Biochemist: The target is Replication factor A protein 3 from Mucoromycotina: MEKPTARINSALREKFVGQTVRVSGKMISLSGNTAVVESTDNGQILVHLNGESQWGTDYIEVIGQVEPDFTLKEFKTTNLGNDFNLELANKVVEYSQKCPDMFF

The starting minibinder is: MAKRYAFLSVEEIKKLGDVREYEEDDYRIFVFKVKDGDAEYNFLKIFDKKNDRLIMSARFVRRDDGVKSYSLARRISKGVAEFIEDVN

The predicted pose of the binder on its target:
């Protein structure tokens, strides 16, 4: 049975190494082939860019694979606009973990 | 189908059976499942506790044929929600 693409934050990366995940966050920096994203729990995540996505707003959702060093390998990025509530999005992460029968 | 559940009020959600309810300092959270045809819709909805307005909703859809999707709808501005949805 294939696992769904879980929505996680920076603290959860350890549990999801090797899996494709969704991370919402704030773009902190974008440089060369990498970006730094402040996740919904305020932890910073280094993202290895795929070279095709357009990081055009302050808030973004990254779909990517968690690497053994806890960086993300980007598959796709979606722009979330310039006004997004990280605290609320982190509640989605927290409560989805409390209800794994419904979200995993 | 999923659109009819996008804007449920707190009162409407409480009338559904089998709803998990959580309360935080400023938020009321509901987690519930709707089975409709060959799809199972799992919702996580966050309301502002002070005014009981919907401010965030996550939807996970699992279909009988194995297709899955996850969407995140955020803050309703003047009654309009935006959905972000992908299909695995």
């Amino acid at each position: 049975m294939e696992k769904p693409t879980a929505r996680i934050n920076s603290a959860l990366r350890e549990k999801f190494v090797g899996q494709t995940v969704r991370v919402s966050g704030k773009m902190i920096s974008l440089s060369g082939n990498t970006a730094v994203v402040e996740s919904t729990d305020n932890g910073q995540i280094l993202v290895h860019l795929n070279g095709e996505s357009q990081w055009g707003t302050d808030y973004i959702e990254v779909i990517g694979q968690v690497e053994p060093d806890f960086t993300l390998k980007e598959f796709k990025t979606t722009n979330l606009g310039n006004d997004f509530n990280l605290e609320l999005a982190n509640k989605v992460v927290e409560y989805s973990q409390k209800c794994p029968d419904m979200f995993f | 189908m999923a659109k009819r559940y996008a804007f449920l009020s707190v009162e409407e959600i409480k009338k559904l059976g089998d709803v998990r309810e959580y309360e935080e300092d400023d938020y009321r959270i509901f987690v519930f499942k709707v089975k409709d045809g060959d799809a199972e819709y799992n919702f996580l909805k966050i309301f502002d506790k002070k005014n009981d307005r919907l401010i965030m909703s996550a939807r996970f859809v699992r279909r009988d044929d194995g297709v899955k999707s996850y969407s995140l709808a955020r803050r309703i501005s003047k009654g309009v929600a935006e959905f972000i949805e992908d299909v695995n």

Structural biologist: All structures and binding effects here are computational predictions, not experimental measurements.

Biochemist: The first design combines D26K, R59L, K68I and V87P. Of these binder residues, only K68 has a steady contact, with target P4. Is the set harmful or helpful to the complex?

Structural biologist: Helpful, by prediction, so it becomes the baseline. I68 rests against target E2 and P4, while the other new residues make no lasting contact. Isoleucine may suit the nonpolar proline ring, but no single mutation can take the credit.

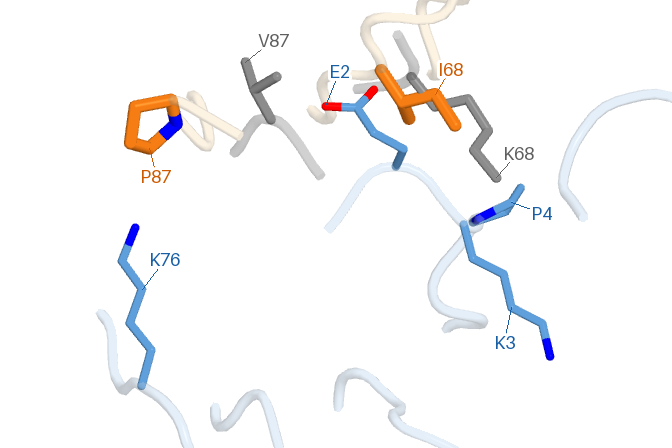
K68I and V87P near target E2, K3, P4 and K76, with old side chains gray, new ones orange and target residues blue. Each close-up shows one of several predicted models, with close polar atoms joined by dashes; the text follows the consensus of the predictions, so the two can differ.

Biochemist: Binder Y22, in the first strand, lies against target Y95 and C99. How does binding shift, if at all, with Y22F?

Structural biologist: Predicted binding doesn't shift appreciably, and we keep tyrosine. Phenylalanine meets the same residues, suggesting that the ring matters more than its hydroxyl.

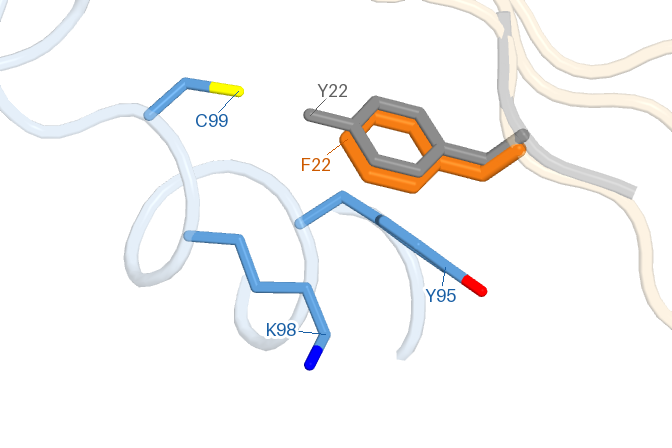
Y22F beside target Y95, K98 and C99.

Biochemist: Binder I29 touches target Y95, and I68 touches E2 and P4, while binder F43 and A73 graze F103 and F84, respectively. Do I29Y, F43I, I68L and A73L improve recognition?

Structural biologist: No, predicted recognition worsens greatly. Y29 contacts target K91 and Y95, and L68 contacts M1 and P4. Binder E24 and Y27 lose packing against that K91, so the larger tyrosine may crowd its neighbours, though the other mutations could contribute.

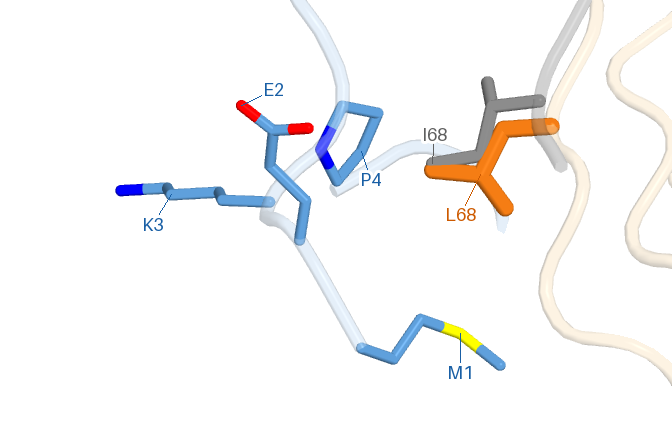
I68L beside target M1, E2, K3 and P4.

Biochemist: Binder S71, in the fifth strand, only brushes target R7. If we swap in S71G, does the binder hold on any differently?

Structural biologist: Not really; the modelled hold is about the same, and the baseline stays. Glycine also just brushes R7, and binder K74's eventual role aside, the serine side chain seems to add little here.

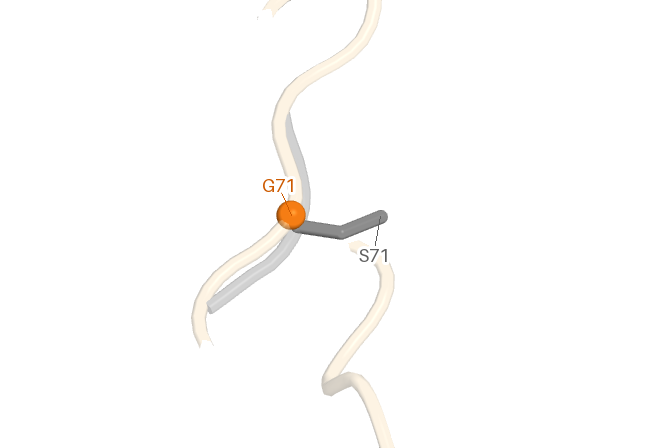
S71G, with no target residue near enough to be drawn.

Biochemist: Position 74 is still arginine in this baseline. Next, binder F32 hardly reaches target M102. True or false: F32E strengthens binding.

Structural biologist: False; predicted binding gets weaker. Glutamate makes the same marginal contact, so the contacts don't explain the decline. Replacing an aromatic ring with a charge might unsettle the binder's own sheet.

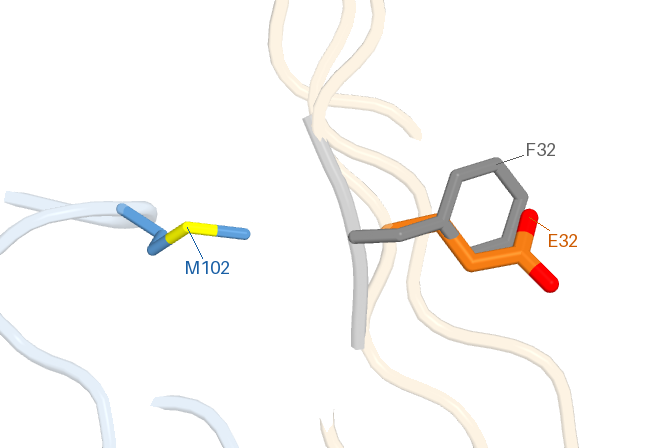
F32E near target M102.

Biochemist: Binder Y70 touches target P4 and R22 and bonds to the T5 backbone. Binder R74 touches target L80 and F84, S71 brushes R7, and D25 has no steady partner. Are D25E, Y70H, S71A and R74K harmful or helpful?

Structural biologist: Helpful in the prediction, and all four join the baseline. H70 keeps target R22, K74 keeps L80, and E25 and A71 remain peripheral. The backbone of binder P87 gains a hydrogen bond to target R22. Smaller side chains may let the binder's tail settle in, but their effects can't be separated.

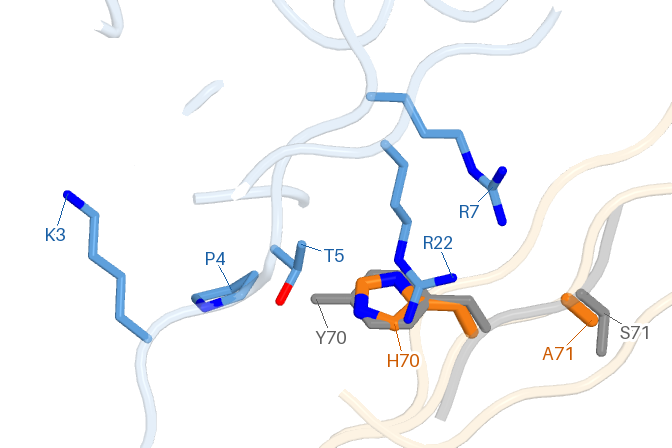
Y70H and S71A near target P4, T5, R7 and R22.

Biochemist: Binder L72 sits against target R7 and F84, and P87 has that backbone bond. Binder F32 and R75 skim target M102 and D83, respectively. How does binding shift with F32Y, L72R, R75K and P87L?

Structural biologist: Predicted binding shifts sharply downward. R72 meets target T78 instead, L87 loses the bond, and Y32 stays marginal. A new salt bridge from K75 to target D83 doesn't compensate. Plausibly, arginine is unwelcome between the target's positive R7 and greasy F84, though losing proline may also matter.

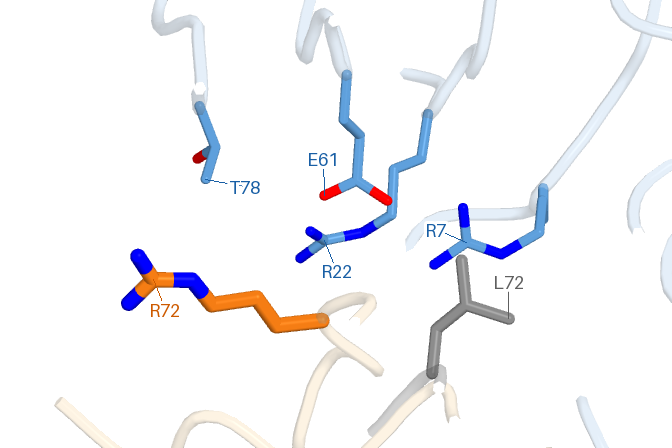
L72R near target R7, R22, E61 and T78, with the old binder overlaid on the new pose.

Biochemist: Binder D86, in the last strand, forms salt bridges with target R22 and K76 but lies near the negative E61. Does D86S improve recognition?

Structural biologist: Yes, predicted recognition improves, making this the new baseline. Serine hydrogen-bonds to target R22 and E61. Its neutral hydroxyl can both donate and accept, which suits a patch of mixed charge. Relieving the repulsion from E61 probably outweighs losing the salt bridges.

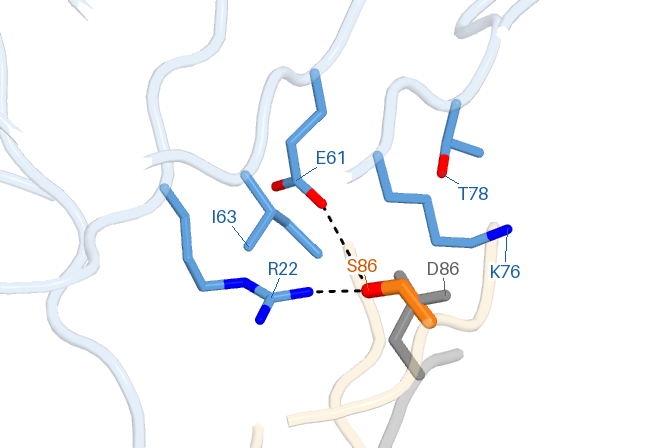
D86S among target R22, E61, I63, K76 and T78.

Biochemist: Binder R20 pairs with target D101 and touches M102; Y27 meets target L88 and K91; A58 meets V92; and R62 touches M1 and bonds to the E2 backbone. With R20M, Y27F, A58V and R62K, does the binder hold on differently?

Structural biologist: Yes, it is predicted to lose much of its hold. M20 touches target C99 but gives up the salt bridge, and K62 scarcely reaches M1. F27 and V58 keep their partners. The lost arginine contacts are plausible causes, as is extra bulk at position 58.

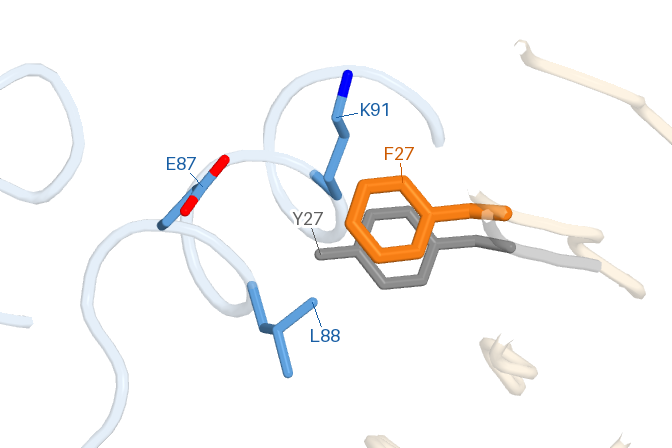
Y27F beside target E87, L88 and K91.

Biochemist: Binder A58, in the fourth strand, faces V92 on a target helix. True or false: A58I alone strengthens binding.

Structural biologist: False; computed binding gets far weaker. Isoleucine keeps V92 and reaches target R7, but binder L72 loses R7 and H70 loses P4. The branched side chain probably wedges the surfaces apart where alanine fits snugly, which would also fit the design containing A58V.

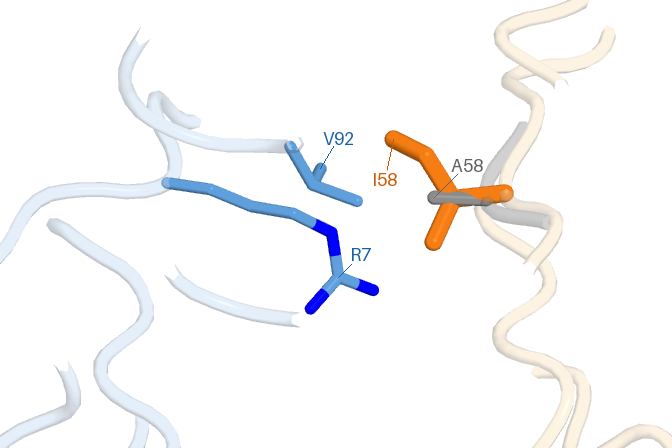
A58I with target R7 and V92.

Biochemist: Binder E24 lies against target K91 and Y95, with a salt bridge to the former and a hydrogen bond to the latter. Binder I29 also touches Y95, S86 bonds to target R22 and E61, and K26 has no steady partner. Are E24D, K26D, I29V and S86D harmful or helpful?

Structural biologist: Very harmful, the predictions say. D24 keeps the polar links but loses the packing, V29 still touches Y95, and D26 stays free. D86 regains its salt bridges along with the repulsion from target E61. That reverses an earlier gain and likely explains part of the drop.

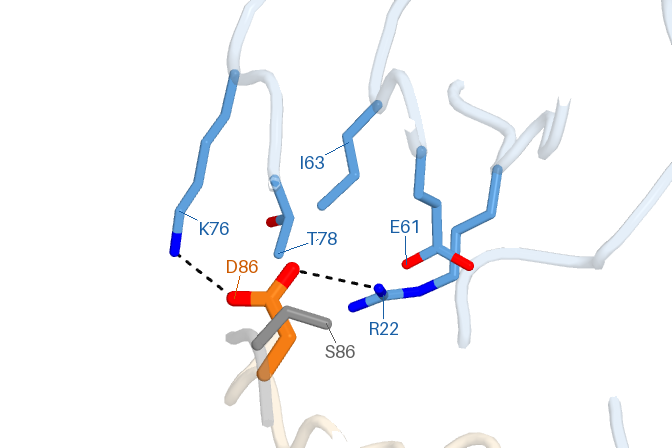
S86D among target R22, E61, I63, K76 and T78.

Biochemist: The binder's last residue, N88, hydrogen-bonds to target E2, K3 and T5 and leans on P4. Can you tell me how binding shifts with N88D?

Structural biologist: It shifts downward in the prediction. Aspartate keeps target P4 and T5 but loses the bonds to E2 and the K3 backbone. The likely reason is that asparagine's amide donates hydrogen bonds, whereas aspartate's side chain cannot and may repel E2.

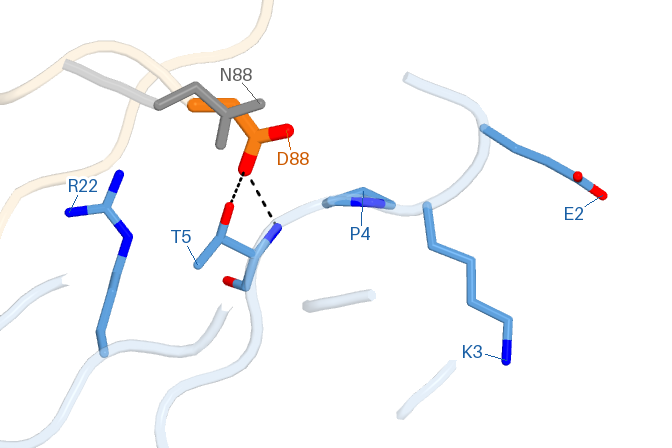
N88D near target E2, K3, P4, T5 and R22.

Biochemist: Besides those contacts of binder S86 and N88, K74 touches target L80, and P87 meets target R22 and K76. Do K74M, S86T, P87D and N88D improve recognition?

Structural biologist: No, modelled recognition is much worse. M74 moves to target F84, N85 and A89. T86 bonds to target R22 but not E61, D87 only grazes R22, and D88 forms a salt bridge with it while losing E2 and K3. The acidic tail may be drawn out of place, though the blame could be shared.

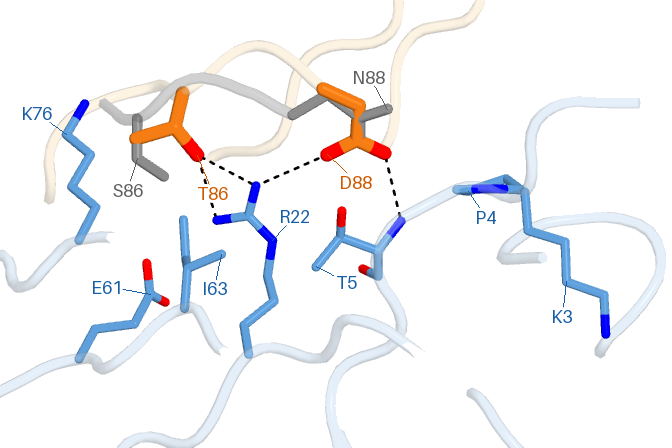
N88D and S86T near target P4, T5, R22, E61 and K76.

Biochemist: Binder R20 engages target D101 and M102, E24 engages K91 and Y95, F32 skims M102, and K74 touches L80. If we swap in R20V, E24M, F32M and K74Y, does the hold change?

Structural biologist: Yes, the predicted hold is far weaker, and the binder shifts position. V20 and M32 make no stable contact, and M24 merely touches target K91. Y74 meets target L80 and F84 and bonds to the L80 backbone. Removing the salt bridges to D101 and K91 may cost the binder its alignment.

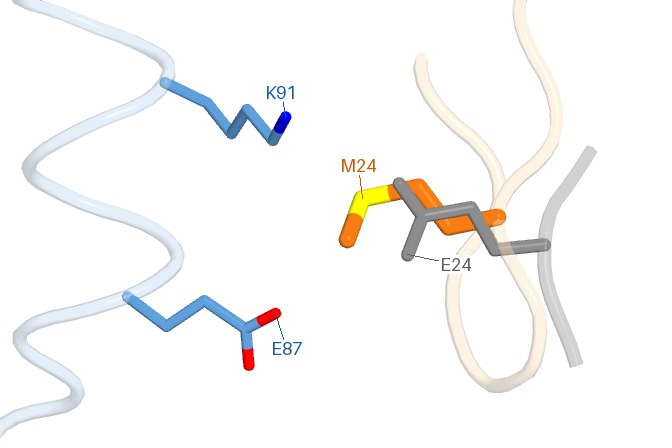
E24M near target E87 and K91, with the old binder overlaid on the new pose.

Biochemist: Binder V31 nestles against target C99, M102 and F103; M56 against F84, L88 and V92; and I68 against E2, K3 and P4. Binder A73 grazes F84. True or false: V31W, M56L, I68Y and A73L strengthen binding.

Structural biologist: False; expected binding falls steeply. W31 retains only target M102, and L56 only L88. Y68 stays on the target's N-terminus, while L73 has no steady partner. Binder L44 also loses target F103. Bulky tryptophan and branched leucine may fit this hydrophobic surface poorly, although neither is tested alone.

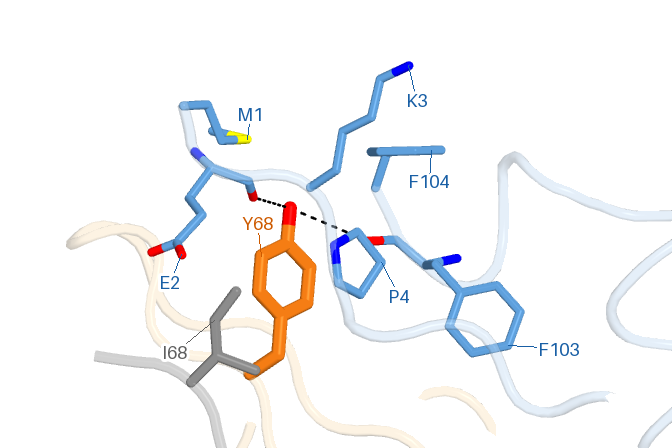
I68Y near target M1, E2, K3, P4, F103 and F104.

Biochemist: Binder L44 contacts target V92, Y95 and F103, F43 brushes F103, I46 touches K91, and N88 grips the target's N-terminus. Are F43H, L44K, I46V and N88T harmful or helpful?

Structural biologist: Harmful, as modelled. K44 meets target Y95 and S96, losing V92 and F103. H43 and V46 make little or no contact, and T88 keeps just a bond from its backbone to target T5. A charge in the hydrophobic patch and fewer bonds at the tail could both contribute.

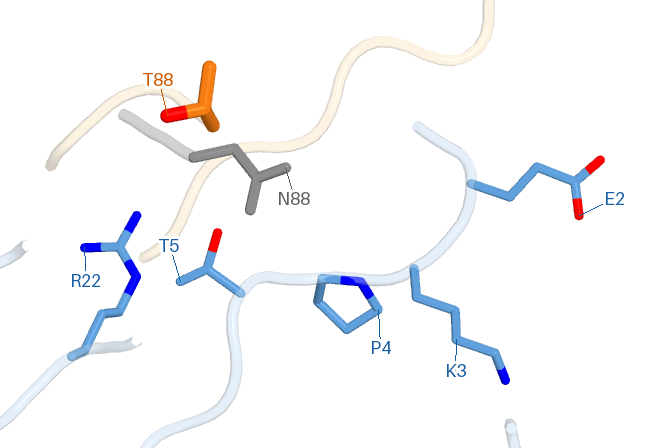
N88T near target E2, K3, P4, T5 and R22.

Biochemist: Binder E24 engages target K91 and Y95, F43 brushes F103, R62 meets M1 and E2, and S86 bonds to R22 and E61. How does binding shift with E24N, F43R, R62H and S86K?

Structural biologist: Predicted binding shifts far downward. The binder can't be placed reliably on the target, so there are no new contacts to interpret. Disturbing several polar anchors at once is a possible cause.

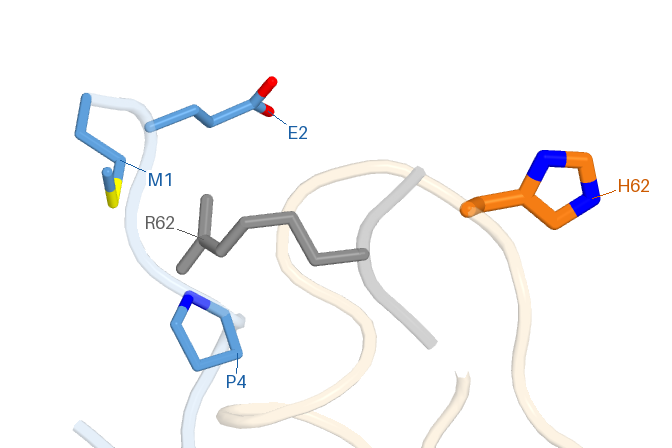
R62H near target M1, E2 and P4, with the variant overlaid on the earlier design's pose.

Biochemist: Which design comes out best overall?

Structural biologist: The baseline that gained D86S, which also carries D25E, D26K, R59L, K68I, Y70H, S71A, R74K and V87P. It is predicted to bind far better than the start, with a confidently modelled interface.

Its sequence is: MAKRYAFLSVEEIKKLGDVREYEEEKYRIFVFKVKDGDAEYNFLKIFDKKNDRLIMSALFVRRDDGVISHALAKRISKGVAEFIESPN

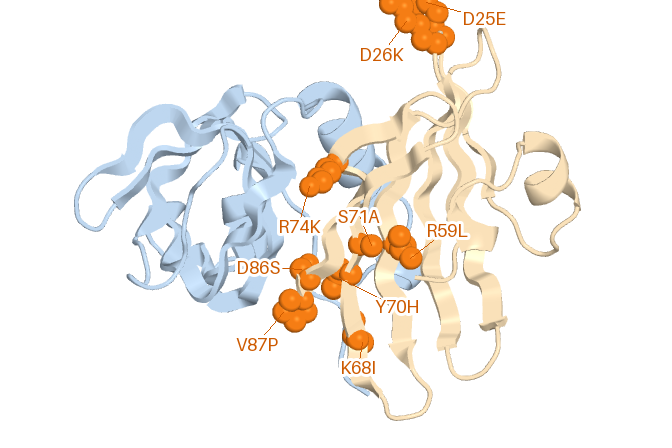
The whole final complex, with the target pale blue, the binder pale orange and side chains that differ from the start as orange spheres.

Biochemist: So what does this target want from a binder?

Structural biologist: The predictions favor a closely fitted hydrophobic sheet against target F84, L88, V92, Y95, M102 and F103. On the binder, that means a small alanine at 58, aliphatic side chains at 29, 31, 44 and 72, a flexible methionine at 56, and either tyrosine or phenylalanine at 22.

Around that surface, they favor keeping binder R20 and E24 paired with target D101 and K91, and binder R62, I68 and N88 along the target's N-terminus. The clearest polar preferences, each from a lone mutation, are serine over aspartate at 86, between target R22 and E61, and asparagine over aspartate at 88.

They argue against those acids in the tail, against bulk at 58, and against glutamate at 32 despite its marginal contact. Large rings at 29 or 31 and charges at 44 or 72 also look unfavorable, although that evidence comes only from combined mutations.